# A nanobody against a bacterial four-helix bundle

The surface this nanobody covers is mostly helical: a long stretch near the end of a bacterial four-helix bundle protein, together with a neighbouring patch from earlier in the chain. All structures and outcomes here are a model's predictions, plausible but untested by experiment.

The target sequence is: MELVVAVYQATSKFPQNEQYGLTSQLRRAAVSVPANIAEGAARNGSKEFLHFLGIASGSLSELDTLIDLSRQLGYLENTEELNGKIDDVGGLVMGLASSIRRKL

The starting nanobody is: QVQLQESGGGLVQAGGSLRLSCAASGRTDNLLYMGWFRQAPGKEREFVATVLPVLNMEVYADFVKGRFTLSRDNAKNMVYLQMNSLKPEDTAVYYCGANVQLSRRSSGDYEQYWGQGTQVTVSS

Computed backbone of the complex, before any changes:
């Protein structure tokens, strides 16, 4: 959730013409990460959890790309804090997946 | 290094409650998750619930649906699992698990820690 809040705060200053463009895409990708982790955890079985962790990983990669694009376009000046949060969540997803795989 | 110590298991009648505790000691500032798994005899270890510190959230398996609640005390590096409305099918050894990131420079450099487990037995 801390990553999601940071993305919403960062995109709140984007130009109005991005409301249905980058702002929407960034926020959707950010929300998808914790949502897929929670859905995977709720499902029965390690394979289902791994599947949703894979989806969360994909959304995190999309977020990473769009943050970099937003910086290149000049909408974000310093992405260091956001990049750090993305890396931390990436570590979480990979570490949890690793823990689950070792049992299979 | 992280050490995990579980407590609070025991024998309880169906419908009863237990509270499990897991204490983490050592280098706990890089924890990726800290949570609970369980294993019944002859079955694979299955996920129960975990705290996800970097996301400031908790996630639960659906089969504990409103019956189990996580809480934590960050000052003491403790995670608690309150188990209510226990059923015979909840009978298992409950393990505290945690994973740490050893290096942010090296993708996949993670270390898994497990406690020794605490037996929960729910009689019908």
């Amino acid at each position: 959730m801390e990553l999601v809040v940071a993305v919403y705060q960062a995109t709140s200053k984007f130009p109005q013409n991005e409301q249905y463009g980058l702002t929407s895409q960034l926020r959707r990708a950010a929300v998808s990460v914790p949502a897929n982790i929670a859905e995977g955890a709720a499902r029965n079985g390690s394979k289902e959890f791994l599947h949703f962790l894979g989806i969360a990983s994909g959304s995190l990669s999309e977020l990473d790309t769009l943050i970099d694009l937003s910086r290149q376009l000049g909408y974000l000046e310093n992405t260091e804090e956001l990049n750090g949060k993305i890396d931390d969540v990436g570590g979480l997803v990979m570490g949890l997946a690793s823990s689950i795989r070792r049992k299979l | 290094q992280v050490q995990l110590q579980e407590s609070g298991g025991g024998l309880v009648q169906a419908g009863g409650s237990l509270r499990l505790s897991c204490a983490a000691s050592g280098r706990t500032d890089n924890l990726l998750y800290m949570g609970w798994f369980r294993q019944a005899p002859g079955k694979e270890r299955e996920f129960v619930a975990t705290v996800l510190p970097v996301l400031n959230m908790e996630v639960y398996a659906d089969f504990v649906k409103g019956r189990f609640t996580l809480s934590r005390d960050n000052a003491k590096n403790m995670v608690y699992l309150q188990m209510n409305s226990l059923k015979p099918e909840d009978t298992a050894v409950y393990y505290c698990g945690a994973n740490v990131q050893l290096s942010r420079r090296s993708s996949g450099d993670y270390e898994q820690y497990w406690g020794q487990g605490t037996q929960v037995t729910v009689s019908s």

Numbering runs sequentially along each chain, with no antibody scheme. Substitutions are always in the binder, and each candidate is built from the current lead and compared with it.

## CDR3 and the target's G95

Which binds more strongly, P53→F + N99→I + D109→N or the starting design? The candidate appears stronger in the model and becomes the current lead. Binder positions 53 and 109 make no lasting contact before or after. I99 rests on target G95 as asparagine did, and its nonpolar branches may better suit the bare helix surface at a glycine. Binder R45 also gains target R102, while binder D62 loses a backbone hydrogen bond to target A42. No single substitution can be credited.

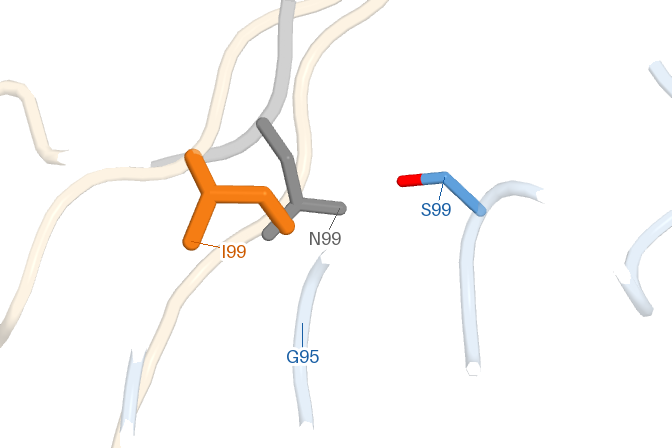
N99→I beside target G95 and S99, with the old side chain gray, the new one orange and target residues blue. Only one of the repeated predictions is pictured each time, with dashes for its possible hydrogen bonds; a bond that most other predictions lack is treated as absent in the text.

## The surface around the target's L92

Does L32→K + L52→Y + N56→S strengthen, weaken or preserve binding? It weakens it greatly, by this estimate, leaving no reliable pose. Both binder leucines lie against target L92, and L32 also covers G91, while N56 only grazes M1. A charge and a bulky ring plausibly disrupt this nonpolar contact.

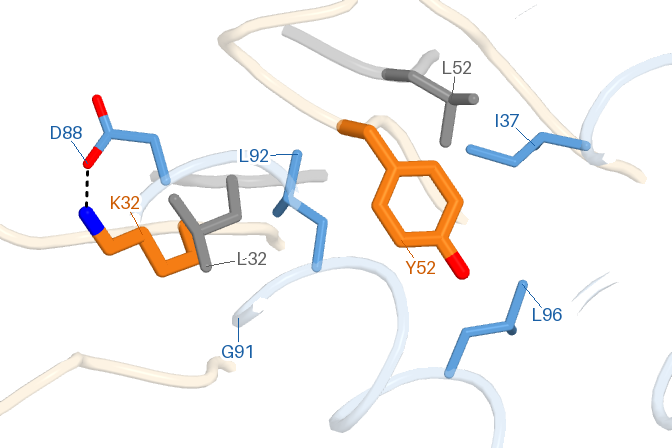
L52→Y and L32→K near target G91, L92 and L96.

What is Y33→I + L52→M + L55→D likely to do to binding? Likely diminish it sharply; the model cannot place the binder confidently. All three original residues touch target L92. Binder L55 also reaches P34 and V89, a greasy setting where aspartate would probably be costly to bury.

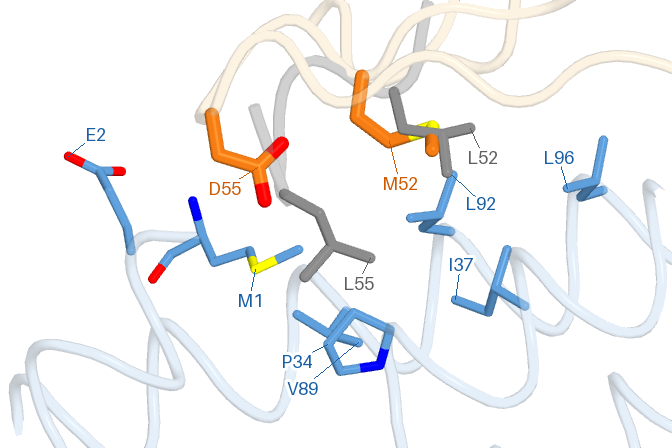
L55→D and L52→M, overlaid on the earlier pose, near target P34, V89 and L92.

Does L32→K + V54→W + N56→Y compromise binding? Yes, severely, according to the prediction, and no dependable pose remains. Lysine again replaces the leucine over target G91 and L92. Binder V54 sits against target D88 and V89, where tryptophan may lack room.

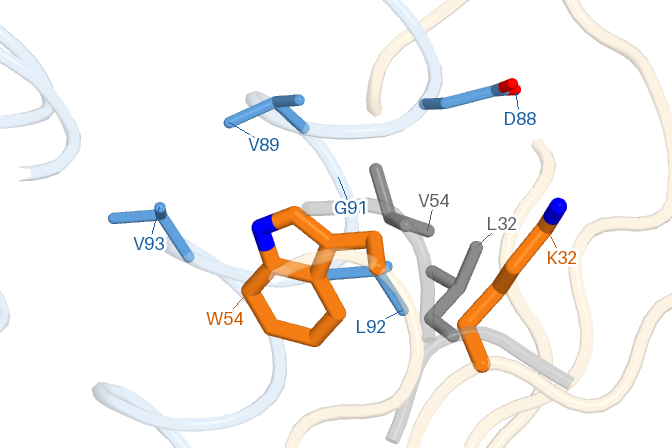
V54→W and L32→K near target D88, V89 and L92.

Is Y33→E + I99→F at least as good as the current lead? No, it falls far short in the model, with no trustworthy placement. Binder Y33 contacts target L92 and L96 and hydrogen-bonds to S99. Glutamate would bring charge to those leucines, and phenylalanine might crowd target G95.

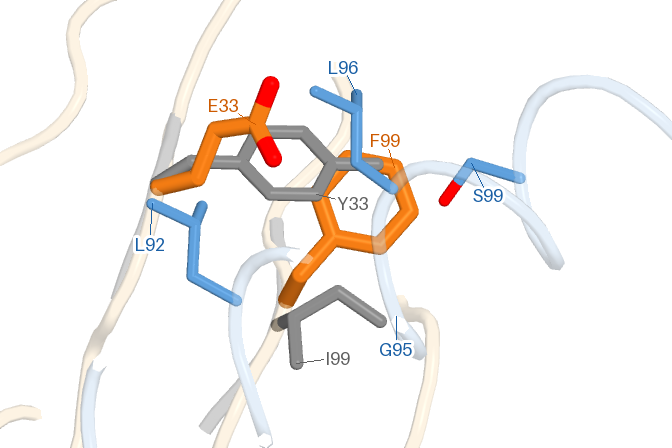
Y33→E and I99→F, overlaid on the earlier pose, near target L92, G95, L96 and S99.

Is Y33→W + L52→Y + L55→S a gain or a loss? Seemingly a large loss of predicted binding, with the pose unresolved. Two larger rings may overfill the space around target L92, while serine would offer P34 and V89 little of leucine's nonpolar surface.

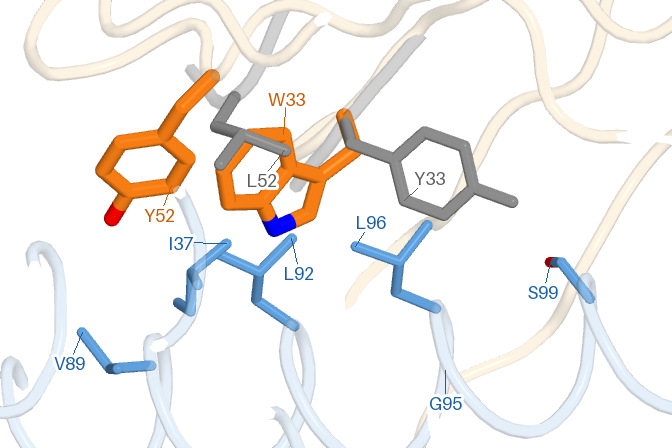
Y33→W and L52→Y, overlaid on the earlier pose, near target L92 and L96.

How does L55→P + Q101→K + R104→K rank against the current lead? The lead is predicted to bind far more strongly, and the candidate finds no convincing pose. Besides its nonpolar contacts, binder L55 makes a backbone hydrogen bond with target M1, which proline could disturb. Binder Q101 only brushes target D87, D88 and G91, and R104 touches G84, but their replacement may also matter.

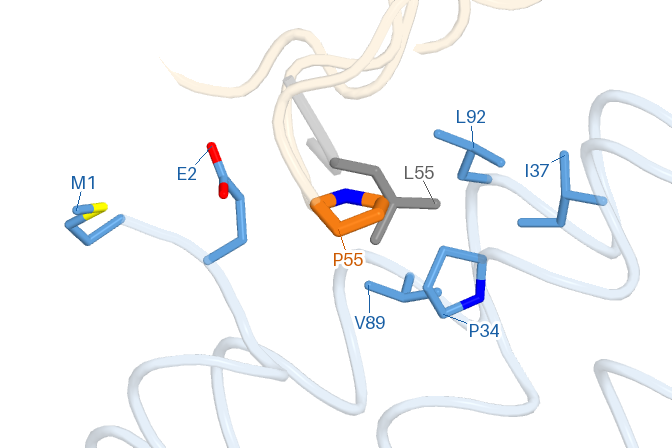
L55→P near target M1, P34, V89 and L92.

What is the best estimate for Y33→S + V54→A? It strengthens binding, by this estimate, and becomes the current lead. Binder S33 gives up tyrosine's hydrogen bond and contact with target L96, and only skims L92. A54 keeps target D88 but loses V89. Meanwhile, binder L32 gains target D88, I99 gains L96, and Q112 hydrogen-bonds to S98. The smaller pair may let its neighbours settle closer against the helix.

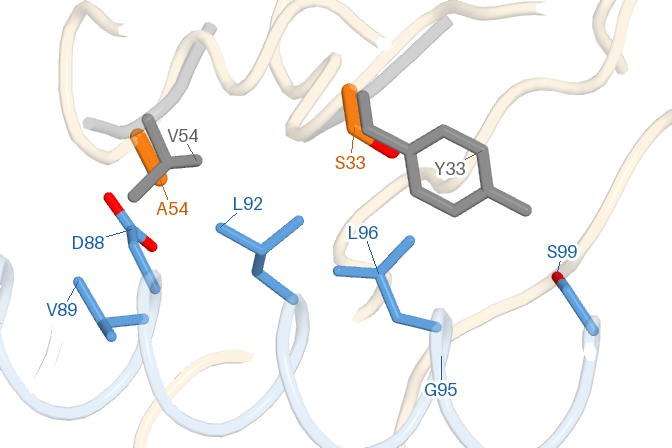
V54→A and Y33→S near target D88, V89, L92 and L96.

What would L32→F + I99→L + R105→N likely do? Likely reduce binding greatly, as no firm pose emerges. Binder L32 fits against target D88, G91 and L92, and I99 against G95 and L96. The replacements stay nonpolar, so shape may matter, but asparagine also cannot keep binder R105's salt bridge to target D87.

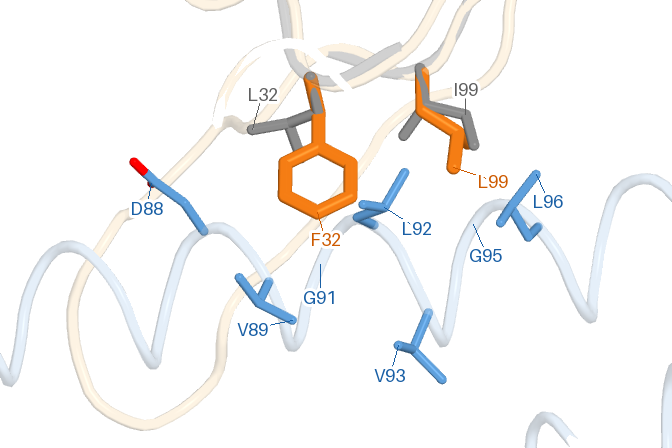
L32→F and I99→L, overlaid on the earlier pose, near target G91, L92, G95 and L96.

## The alanine patch and the central helix

Does V59→M + I99→F compromise binding? Yes, heavily in the model, which offers no secure pose. Binder V59 meets target A38 and A41, much as I99 meets G95. Such small residues bring the target's backbone close, perhaps leaving too little space for longer side chains.

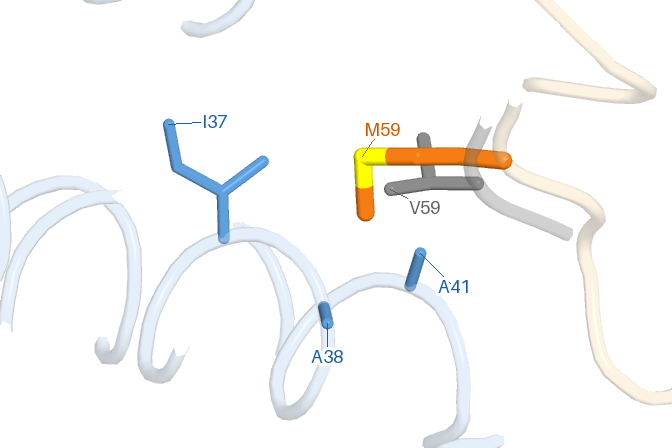
V59→M near target I37, A38 and A41.

Does L32→I + L55→H match or beat the current lead? No, predicted binding falls far short, and the placement is uncertain. Isoleucine shifts the branch point of the side chain over target G91 and L92, while histidine brings a polar ring to P34, V89 and L92. Either could spoil the fit.

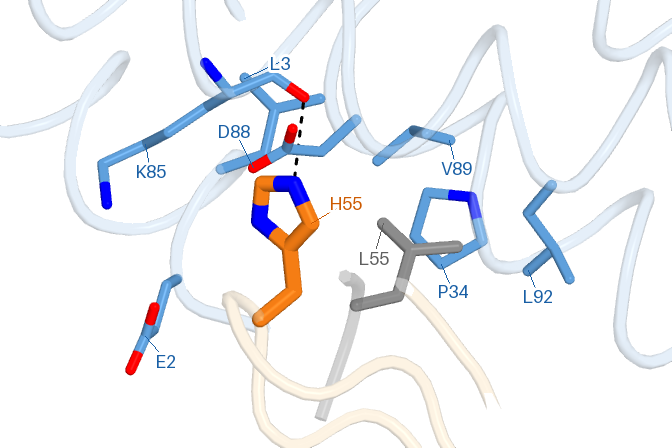
L55→H near target P34, V89 and L92.

Would L32→F + T50→W + R104→H count as a gain or a loss? A large computed loss, without a credible pose. Binder T50 lies just within reach of target L96, and R104 of D87. Large rings at 32 and 50 might hold the binder off the helix.

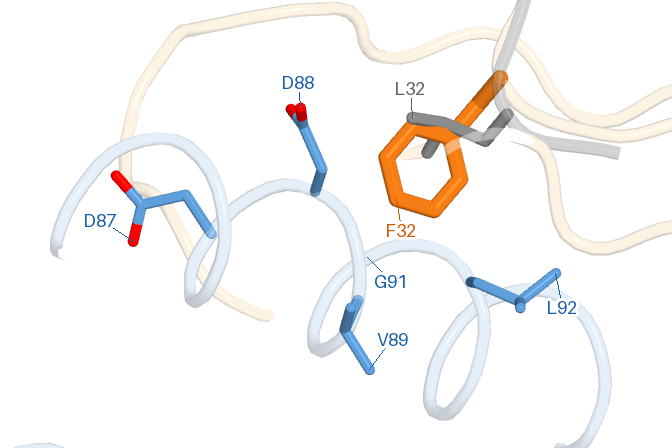
L32→F near target D88, G91 and L92.

## The edges of the interface

Which ranks higher, Q101→G + Q112→N or the current lead? The candidate appears stronger in the prediction and takes over as lead. Glycine at 101 gives up a hydrogen bond to the backbone of target D87. The shorter N112 keeps glutamine's hydrogen bonds to target S98 and S99 but loses its packing against them. These contacts do not explain the gain.

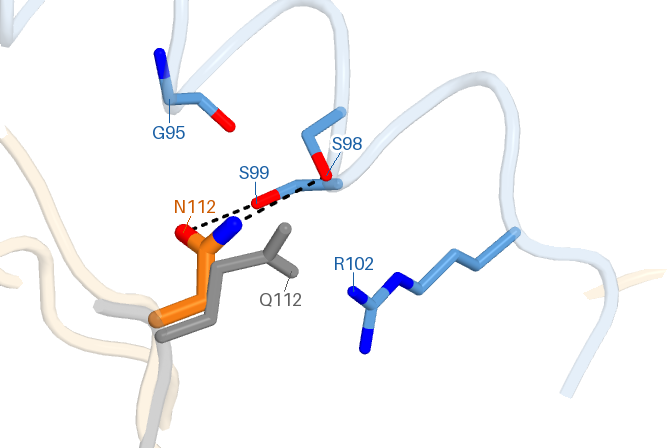
Q112→N near target S98, S99 and R102.

Does N56→D + S107→P strengthen, weaken or preserve binding? It roughly preserves it, by this estimate, and is not carried forward. Binder N56 rests on target E2, whereas aspartate only grazes M1 and E2, perhaps because like charges repel. Position 107 makes no lasting contact either way. New contacts, including a salt bridge from binder R104 to target D88, may compensate.

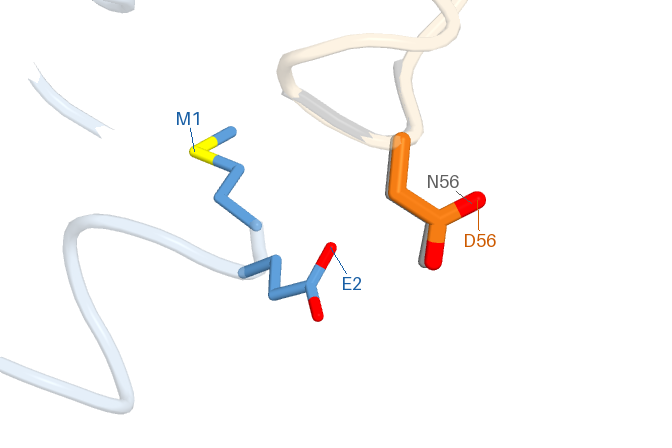
N56→D near target M1 and E2.

## The helix from D87 to S99

What is L52→R + I99→V likely to do? Likely diminish binding greatly, with no pose the model trusts. Arginine would put a charge against target L92. Valine shortens a side chain that now spans target L92, G95 and L96, so both substitutions could erode the same nonpolar patch.

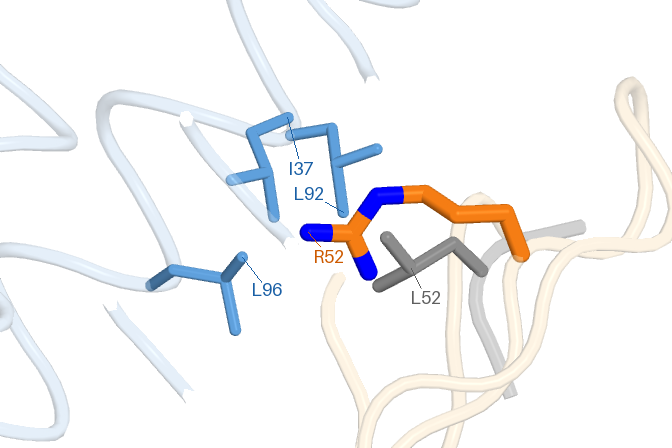
L52→R, overlaid on the earlier pose, near target I37, L92 and L96.

Does N30→I + L32→A + Y110→L compromise binding? Yes, the predicted drop is large. Binder I30 loses asparagine's hydrogen bond to target D88. A32 leaves D88 and G91 and scarcely reaches L92. L110 keeps target G91 and M94 but loses tyrosine's reach to G95 and S98. A few gains in CDR2 evidently do not offset this thinner coverage.

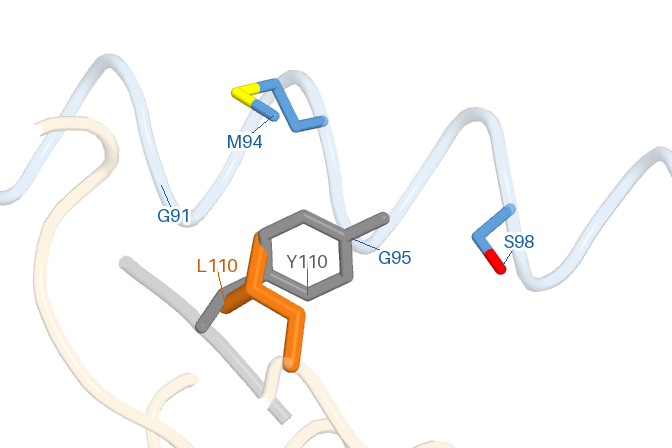
Y110→L near target G91, M94, G95 and S98.

Does R105→G + N109→D hold up against the current lead? Yes, it about matches it in the model, and the lead stays. Binder position 105 has no lasting contact here with either residue. Position 109 goes from brushing target D87, G90 and G91 to brushing only G91, so little seems at stake.

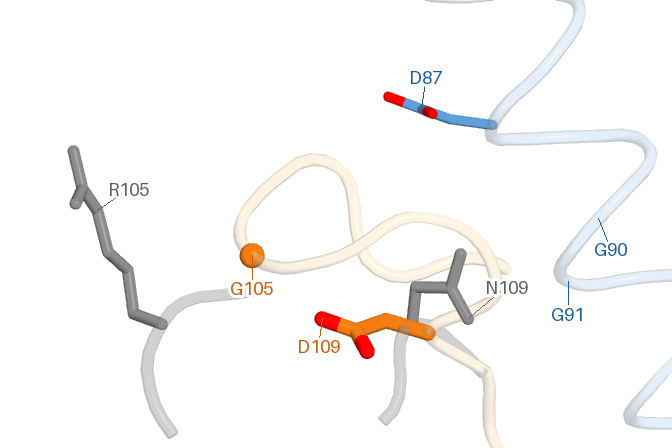
N109→D and R105→G near target D87, G90 and G91.

Is N30→G + S33→T a gain or a loss? Seemingly a loss of predicted binding. Glycine removes binder N30's hydrogen bond to target D88. Threonine at 33 makes fuller contact with target L92 than serine did, but binder L55 loses its own contact there, so the extra methyl may simply displace a neighbour.

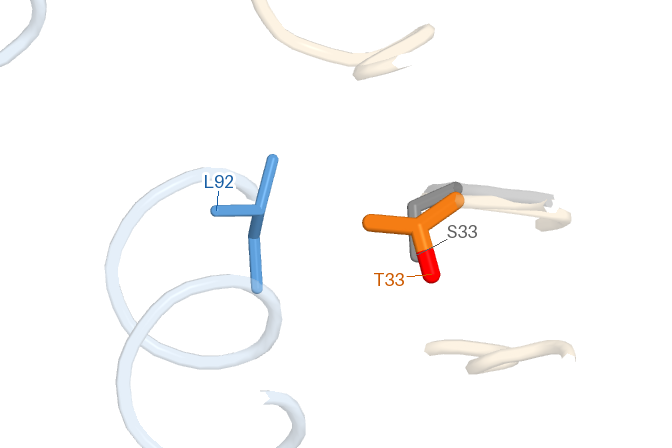
S33→T beside target L92.

## What the target asks of a binder

The best design carries Y33→S + P53→F + V54→A + N99→I + Q101→G + D109→N + Q112→N. It is predicted to bind far better than the start, with a confidently modelled interface.

Its sequence is: QVQLQESGGGLVQAGGSLRLSCAASGRTDNLLSMGWFRQAPGKEREFVATVLFALNMEVYADFVKGRFTLSRDNAKNMVYLQMNSLKPEDTAVYYCGAIVGLSRRSSGNYENYWGQGTQVTVSS

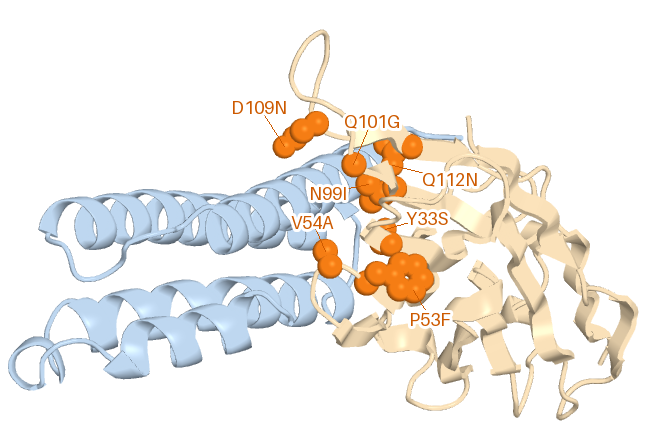
The final complex, with the target pale blue, the binder pale orange and side chains that differ from the start as orange spheres.

The predictions favor a closely fitted nonpolar core around target L92: binder leucines at 32, 52 and 55, and isoleucine at 99 reaching G95 and L96. Small residues at 33 and 54, serine and alanine together, appear to give that core room. Binder Y110 covers the helix from G91 to S98, and V59 meets A38 and A41. Framework residues extend the contact, with F47 on target A41 and F49, and F37 on S99 and I100.

At the edges, the model favors short hydrogen-bonding side chains: binder N30 for target D88, and N112 for S98 and S99. Positions 56, 105, 107 and 109 seem more tolerant.

The predictions argue against charges, bulky rings or trimmed side chains at the core positions, and even similar nonpolar replacements there appear only in poorer candidates. Every candidate combines substitutions, however, so these preferences are inferred from recurring patterns, not established one position at a time.